The target is a BON domain-containing protein from Hyphomicrobiales, possibly a single domain of it: MAWWIPGSRDVINGIAVTPPEQDAPILVEEAVRLALEKDPLVDAAQVRVGVRRRVVRLTGWTKTEAIRAAAEADAWFVFSVDDVINEIEVGS

The starting binder is a nanobody, numbered sequentially along its chain: QVQLVESGGGLVQAGGSLRLACIASGRTSSILAMAWFRQAPGKEREFVAAIYVLNGYTYYGESVKGRFTISRDNAKNTVYLQMNRLKPEDTAVYFCAALVTISESGPTRRSKRFWGQGTQVTVSS

Folding the sequences together gives this model.
């Protein structure tokens, strides 16, 4: 049986749609990944997203500090995110 | 550590324009991005627009793209939202938000989203 439900479409009206009341970390993670994928500055394949209790942890690599900062900001576009811990490494 | 004060809200007829301002004070050198959110009665707070401090990149919610413009003053402590072709659906409390770095330890950065008090925008038909 498909696990996907229409609640994921609440994100469609804008990046920062609050998830349903019974949000699991996976729903927040999916919203953050969507936000990263929409950002042309960020190569989402090089950023890992971990979520626990509306706290987002970002790891991986970006080429520049500006891209690292953009990835962090993208997570904050998801309204249901309460905290972001940015552990992305910047190449030099 | 960062205080945000919105201004420019009010009552406007459909089709009209308003310009919101958000002035940041306190430890503003740590601001990574500034944004506008809005909350209509009975609805969840939603993203409107953002501007990234380091590169000036702007990003818009789908419902306002093409009608609203976010910009930042050269002083770097003030962000504006120019709202054109306003619709009754745009009626909401508009909140300024600032994304602020609160610590960096080695490769780890922690940030926090600070909110303003909100300013009411009412669009009448």

The site comprises a target helix bearing Arg68, Glu72, Ala73, Trp76 and Phe77, a loop containing Phe79, and a strand from Asp83 to Asn86. The nanobody's CDR2 and CDR3 loops meet the helix, while its framework residues Phe37, Arg45, Phe47 and Trp115 gather around the target's Phe77 and Phe79.

All the structures and effects here are computed predictions, untested by experiment. We compare each variant with the parent sequence, meaning the best design up to that point.

## Variant 1

We begin in CDR3 with Glu104 to Ser and Arg109 to Thr. Glu104 has no lasting target contact, while Arg109 forms salt bridges with the target's Glu65 and Glu72 but sits near its positively charged Arg68. The pair is predicted to be neutral, so the parent sequence stays. Ser104 remains uninvolved, and Thr109 hydrogen-bonds to target Arg68 and pairs backbones with Asn86. These bonds and the relief of repulsion may offset the lost salt bridges.

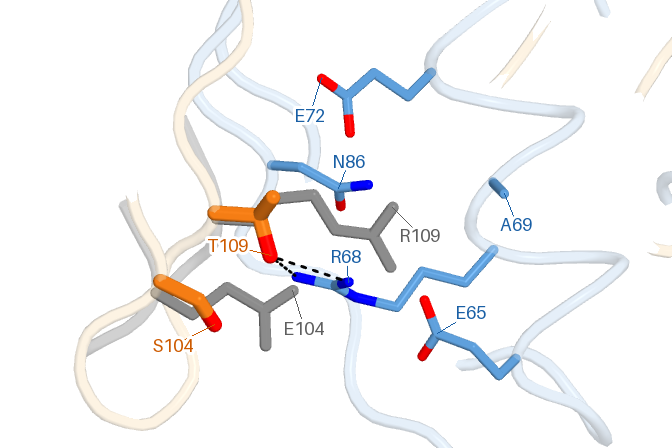
Arg109 to Thr and Glu104 to Ser, with old side chains in gray, new ones in orange, and target residues including Glu65, Arg68, Glu72 and Asn86 in blue. In every panel, a dashed line is a polar contact in that particular model; the description keeps to bonds found in a majority of the models.

## Variant 2

Next come Ala33 to Lys in CDR1 and Tyr52 to Arg in CDR2. Ala33 grazes target Ala73, while Tyr52 hydrogen-bonds to the target's Asp39 and Asp74 and rests against Leu41, Ala70, Ala73 and Phe77. The predicted effect is strongly negative. No reliable binding position emerges, but two long, charged side chains plausibly suit this largely nonpolar patch poorly.

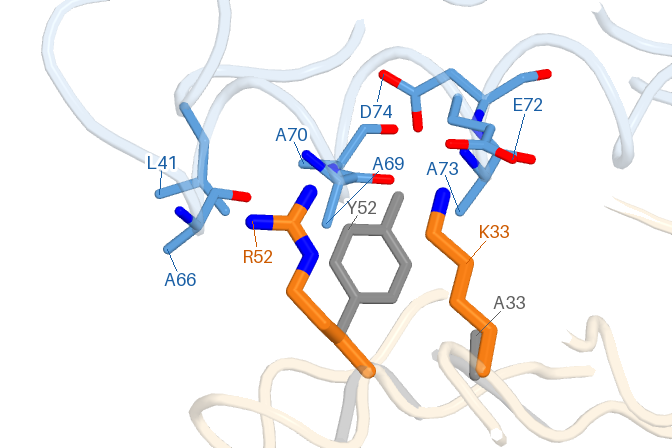
Tyr52 to Arg and Ala33 to Lys, overlaid on the parent's pose, near target Leu41, Ala70, Ala73 and Asp74.

## Variant 3

Here the edits are Leu54 to Tyr in CDR2 and Arg113 to Val in CDR3. Leu54 brushes the target's Ala66 and Ala69; Arg113 lies against its Trp76 and hydrogen-bonds to the backbone of Trp76, Phe79 and Val81. This is computed to be unfavorable, and the binder's placement becomes uncertain. Valine cannot supply those side-chain hydrogen bonds, though the bulkier Tyr54 may also contribute.

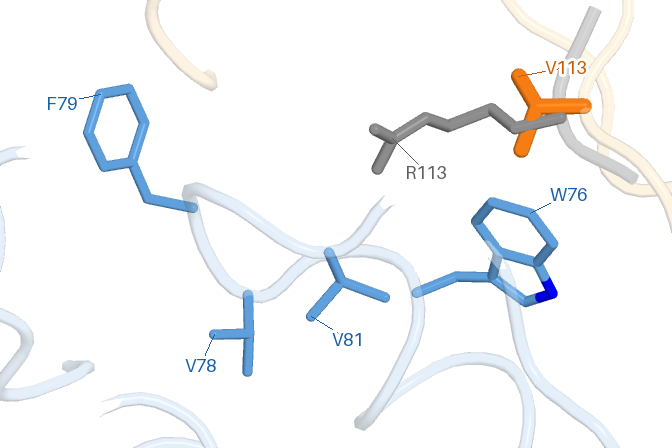
Arg113 to Val beside target Trp76, Val78, Phe79 and Val81.

## Variant 4

Now Leu99 to Phe, in CDR3, accompanies Arg109 to Thr. Leu99 touches the target's Ala73 and Trp76, and Arg109 still lies among its Glu65, Arg68 and Glu72. The variant is predicted to stabilize the complex and becomes the parent sequence. Phe99 contacts only Trp76, Thr109 again bonds to Arg68 and the Asn86 backbone, and the binder's Tyr57 leaves target Pro40. An aromatic ring may suit the tryptophan, although neither edit is tested alone.

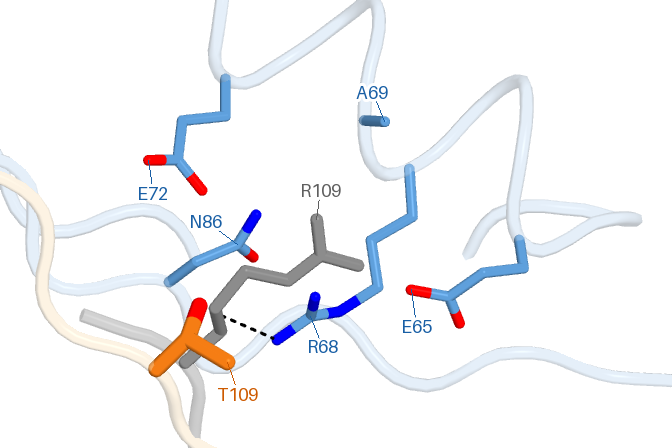
Arg109 to Thr among target Glu65, Arg68, Glu72 and Asn86.

## Variant 5

Tyr52 to Arg returns, with Arg110 to Phe in CDR3. Tyr52 hydrogen-bonds to the target's Asp39, Asp74 and Ala70 backbone and covers Ala73 and Phe77; Arg110 forms a salt bridge with target Asp83 and touches Ile85. The predicted effect is negative. Arg52 makes a salt bridge with Asp39 and keeps Ala73, while Phe110 keeps only Ile85. The binder moves, and its Arg113 loses hydrogen bonds to target Trp76 and Val78, so the new contacts apparently fail to repay the losses.

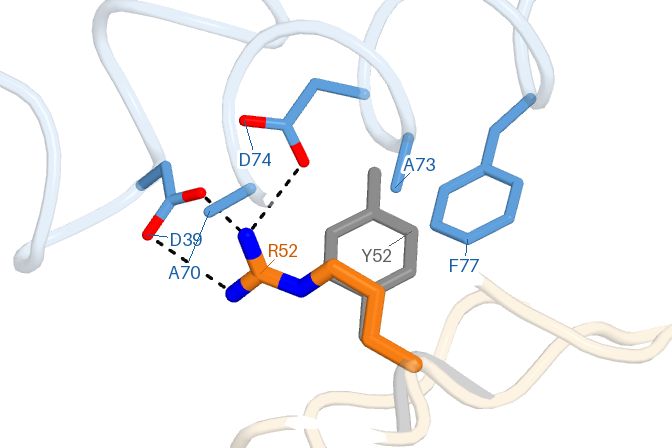
Tyr52 to Arg, with the old binder overlaid on the new pose, near target Asp39, Ala73, Asp74 and Phe77.

## Variant 6

Within CDR2, we have Tyr57 to Ile and Tyr59 to Glu. Tyr57 touches target Leu41, while Tyr59 hydrogen-bonds to target Asp39 and leans on Phe77. Together they are predicted to be deleterious. Ile57 reaches both Pro40 and Leu41, but Glu59 retains only Phe77, and the binder's Arg113 again loses bonds to target Trp76 and Val78. A negative charge near Asp39 is a likely liability.

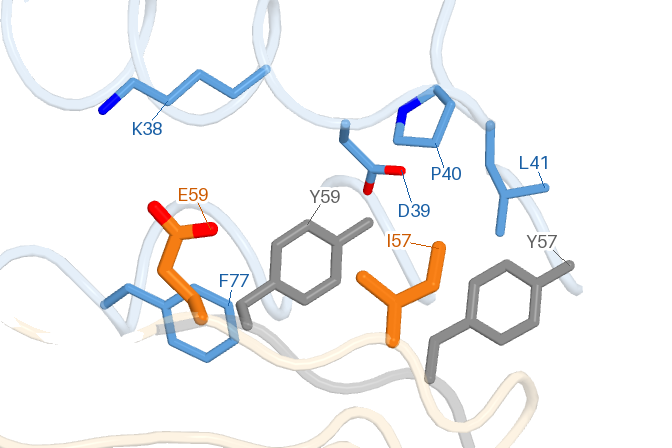
Tyr59 to Glu and Tyr57 to Ile beside target Asp39, Pro40, Leu41 and Phe77.

## Variant 7

This variant combines Tyr59 to Phe with Phe99 to Leu. Tyr59 engages the target's Asp39 and Phe77, and Phe99 its Trp76. The combination is predicted to destabilize the complex. Phe59, lacking the hydroxyl, merely skims target Lys38. Leu99 touches Ala73 and Trp76, but the binder's Thr109 and Ser111 lose their backbone pairing with target Asn86 and Val84. Either the missing hydroxyl or a loosened CDR3 could be responsible.

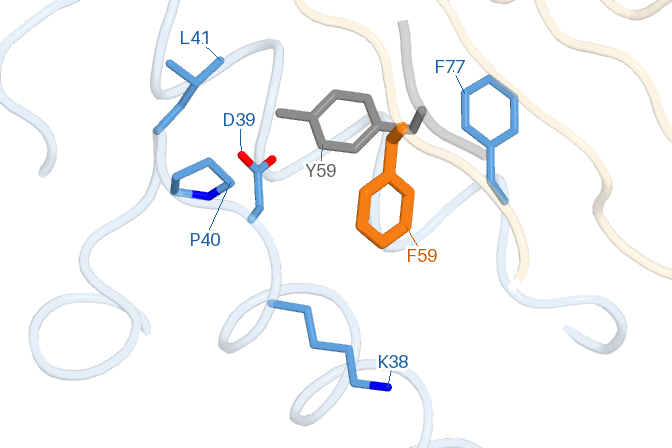
Tyr59 to Phe near target Lys38, Asp39 and Phe77.

## Variant 8

Consider Tyr59 to His and Thr109 to Gln. Tyr59 contacts the target's Asp39 and Phe77, while Thr109 bonds to its Arg68 and Asn86 backbone. The change is computed to be unfavorable. His59 keeps Phe77 without Asp39, and Gln109 keeps Asn86 without Arg68. Both are polar, but their geometry may not reproduce the old hydrogen bonds.

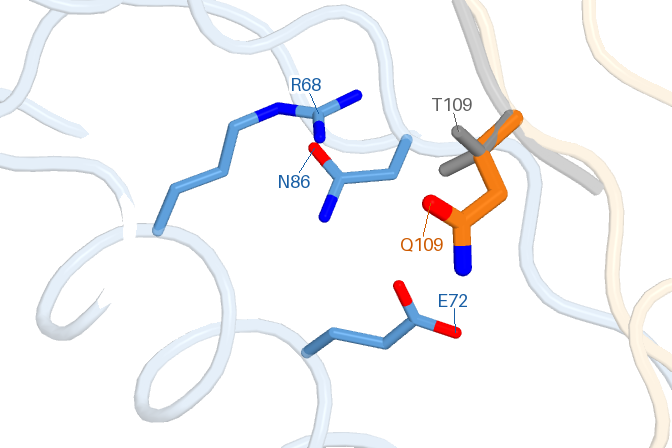
Thr109 to Gln beside target Arg68, Glu72 and Asn86.

## Variant 9

We turn to Leu32 to Glu in CDR1 and Lys112 to Tyr in CDR3. Leu32 is at the fringe of target Glu72, and Lys112 lightly contacts target Trp76, Asp82 and Asp83. The pair is predicted to be highly deleterious, and the binder finds no dependable position. Charge offers a possible reason, since the edits add an acid and remove a base beside acidic target residues.

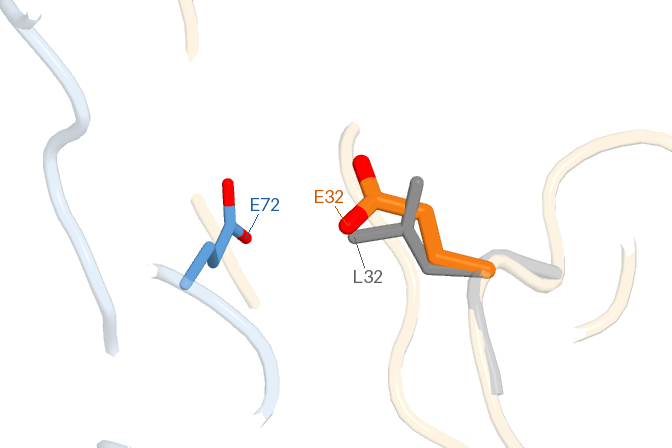
Leu32 to Glu, overlaid on the parent's pose, near target Glu72.

## Variant 10

The edits are Tyr57 to Asn, Phe99 to Ile and, also in CDR3, Ile102 to Leu. Tyr57 touches target Leu41, Phe99 touches target Trp76, and Ile102 has no regular partner. The predicted effect is positive, and all three enter the parent sequence. Asn57 only grazes Leu41, Ile99 keeps Trp76, and Leu102 stays clear. The binder's Tyr59 and Thr109 gain packing with target Lys38 and Arg68 respectively, while its Ser111 unpairs from target Val84. These contacts leave the gain unexplained, but suggest that position 99 need not be aromatic.

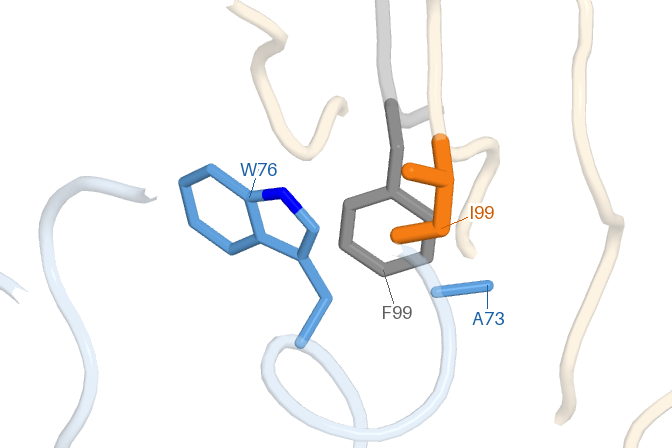
Phe99 to Ile beside target Ala73 and Trp76.

## Variant 11

Thr109 to Trp now comes with Arg113 to Ile. Thr109 hydrogen-bonds to the target's Arg68, Glu72 and Asn86 backbone, and Arg113 to the backbone of its Trp76, Val78, Phe79 and Val81. This is predicted to destabilize the complex severely. The model cannot place the binder with confidence; tryptophan may crowd a polar corner while isoleucine gives up the bonds to the loop.

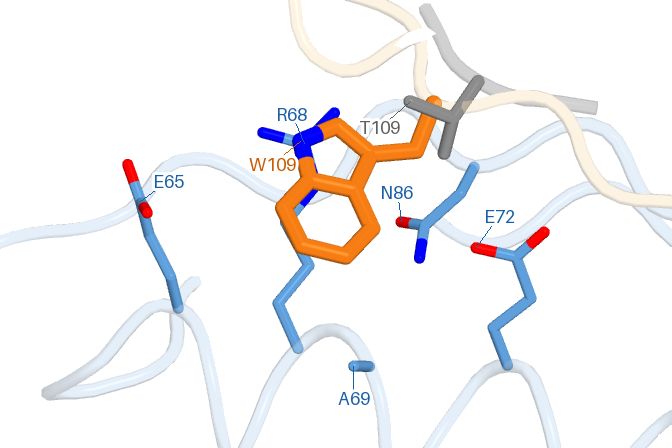
Thr109 to Trp among target Glu65, Arg68, Glu72 and Asn86.

## Variant 12

Next are Ile99 to Leu and Thr109 to Arg, both restoring starting residues. Ile99 rests on target Trp76, and Thr109 links the target's helix and strand. The result is computed to be very unfavorable, with no trustworthy pose. Arginine may again repel target Arg68, but the starting design accommodates both residues, so the intervening edits probably matter too.

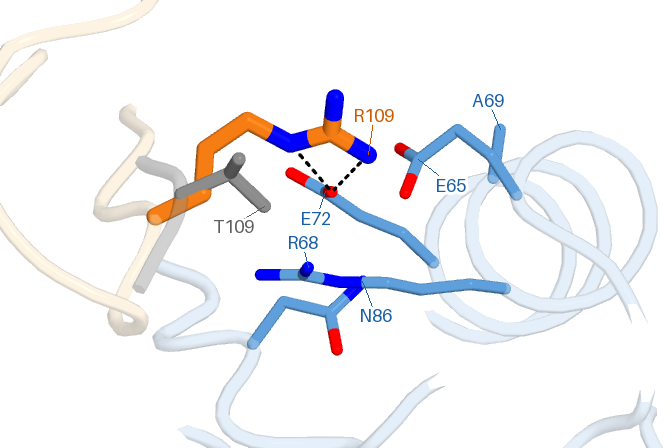
Thr109 to Arg near target Glu65, Arg68, Glu72 and Asn86.

## Variant 13

Here we pair Leu32 to Val with Arg113 to Leu. Leu32 skims the target's Ala69 and Glu72, while Arg113 bonds to its backbone between Trp76 and Val81. The predicted effect is large and negative. The arrangement of the complex is uncertain, and losing arginine's hydrogen bonds is a plausible cause, though Val32 cannot be excluded.

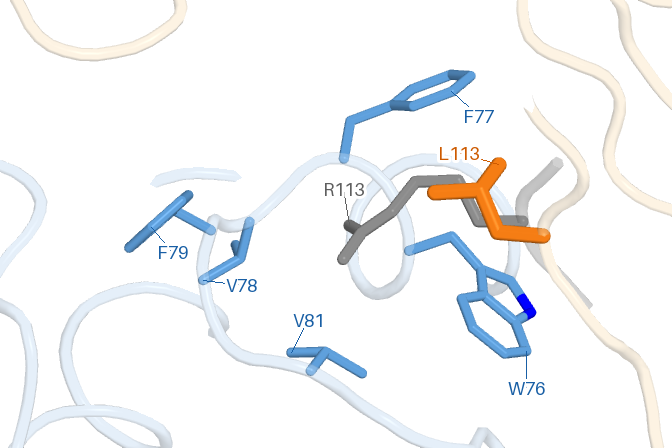
Arg113 to Leu beside target Trp76, Val78, Phe79 and Val81.

## Variant 14

Leu32 to Ser joins Thr101 to Ile and Arg113 to Ile, both in CDR3. Leu32 brushes the target helix, Thr101 has no persistent contact, and Arg113 holds the target loop. The set is predicted to be neutral and is not carried forward. Ser32 and Ile101 stay off the target, while Ile113 touches Trp76 and pairs backbones with Asp82. The binder repositions, its Ser111 pairing with target Val84 as its Phe37 and Arg45 leave target Phe79. Arg113 thus seems replaceable in this setting, perhaps because strand pairing compensates.

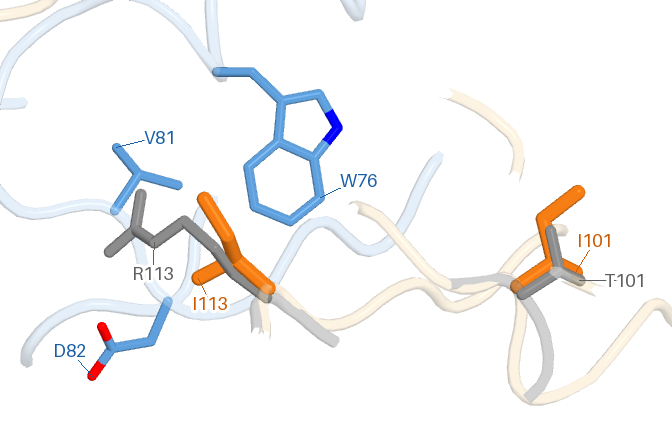
Arg113 to Ile and Thr101 to Ile, with the old binder overlaid on the new pose, and target Trp76, Val81 and Asp82.

## Variant 15

Leu32 to Ser appears again, with Pro107 to Thr in CDR3. Leu32 lightly touches the target's Ala69 and Glu72, and the Pro107 backbone hydrogen-bonds to its Arg68. This variant is predicted to be highly beneficial and becomes the parent sequence. Ser32 has no stable contact, and Thr107 keeps the Arg68 bond. The binder settles differently: its Ser111 pairs with target Val84 and its Lys112 forms a salt bridge with target Asp83, while its Tyr52 releases target Asp39 and Asp74. Removing proline's constraint may help CDR3 follow the strand, but Ser32 could share the credit.

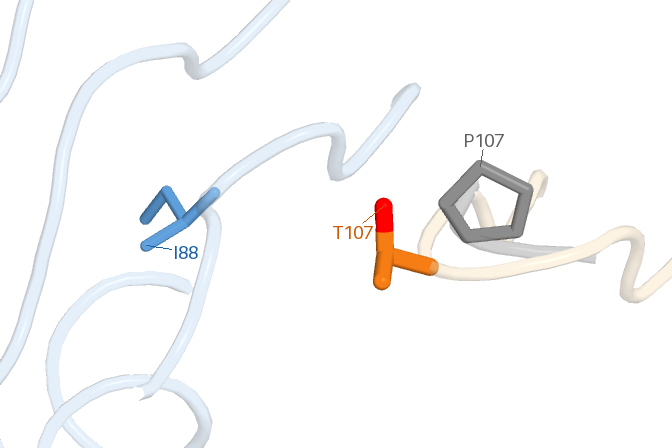
Pro107 to Thr near target Ile88.

## Variant 16

Within CDR3, the edits are Ile99 to Leu, Gly106 to Ser and Thr109 to Leu. Ile99 touches target Trp76, Gly106 has no consistent partner, and Thr109 pairs backbones with target Asn86. They are predicted to destabilize the complex greatly. Leu99 adds target Ala73, Ser106 bonds through its backbone to Arg68 and Val90, and Leu109 keeps Asn86 while pressing against Arg68, Ala69 and Glu72. In the altered pose, the binder's Tyr59, Thr107 and Thr108 lose target Phe77, Arg68 and Glu87 respectively. The added contacts do not account for the decline, though leucine between charged residues may be costly.

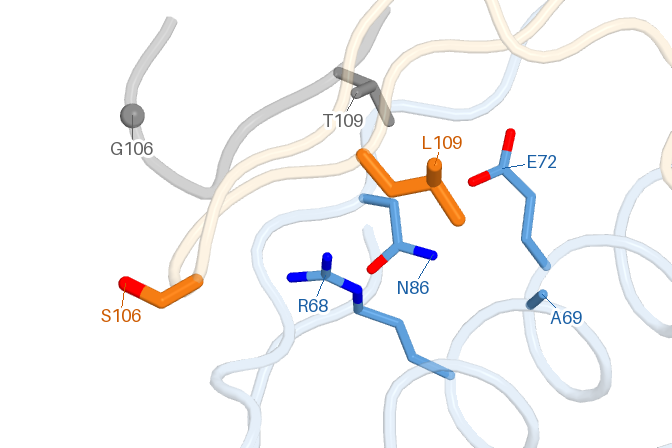
Thr109 to Leu and Gly106 to Ser near target Arg68, Ala69, Glu72 and Asn86.

## Variant 17

Now take Thr109 to Val and Ser111 to Tyr. These CDR3 residues pair backbones with target Asn86 and Val84 respectively. The predicted effect is sharply negative. Both pairings survive, and Tyr111 adds a hydrogen bond to target Glu72 and lies against Trp76 and Val84. The contacts give no clear explanation; the ring may crowd the space between helix and strand, or Thr109's hydroxyl may be missed.

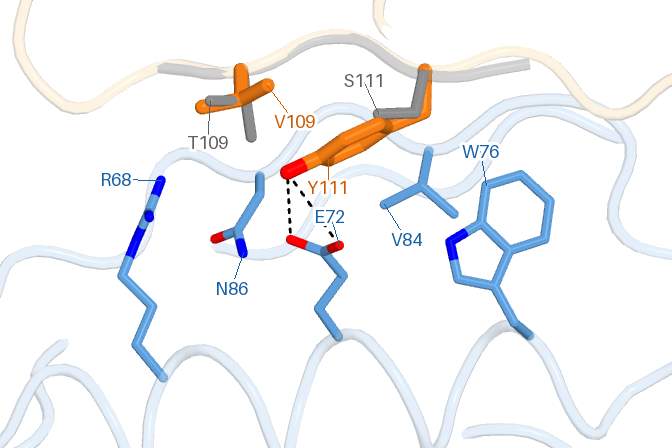
Ser111 to Tyr and Thr109 to Val among target Arg68, Glu72, Trp76, Val84 and Asn86.

## The resulting design

The best design overall is variant 15, which carries Ser32, Asn57, Ile99, Leu102, Thr107 and Thr109. It is computed to be far more favorable than the start, with a confidently modelled interface.

Its sequence is: QVQLVESGGGLVQAGGSLRLACIASGRTSSISAMAWFRQAPGKEREFVAAIYVLNGNTYYGESVKGRFTISRDNAKNTVYLQMNRLKPEDTAVYFCAAIVTLSESGTTTRSKRFWGQGTQVTVSS

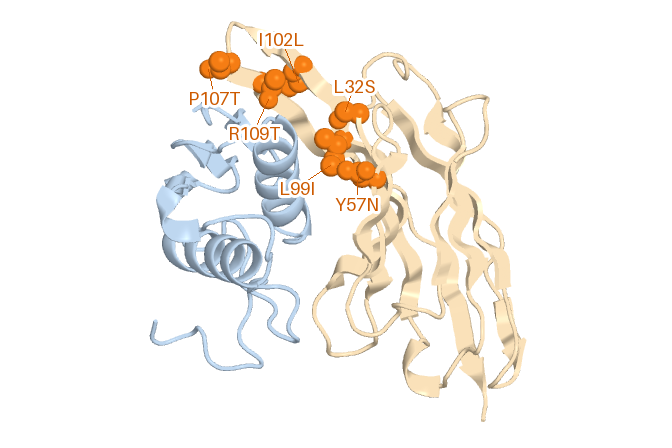
The whole final complex, with the target in pale blue, the binder in pale orange and side chains that differ from the start as orange spheres.

## What this target wants

The predictions favor a CDR3 that runs along the target's strand, with binder positions 109, 111 and 113 pairing backbones with target Asn86, Val84 and Asp82. They favor small hydroxyl-bearing residues at binder positions 109 and 111, and threonine at 107 together with serine at 32. The binder's Arg110 covers target Ile85, its Lys112 complements target Asp83, and its Arg113 donates hydrogen bonds to the target loop's backbone.

They also favor nonpolar cover for the target's Ala73, Trp76, Phe77 and Phe79. The binder supplies this through Ile99, the aromatic Tyr52 and Tyr59, and a framework surface including Phe37, Phe47 and Arg45.

With the caution that edits always come in combination, the predictions argue against acids at binder positions 32 and 59, arginine at 52, a return to leucine at 99, and bulky residues at 109 or 111. Replacing Arg113 is usually unfavorable, and extra contacts alone do not ensure a better predicted complex.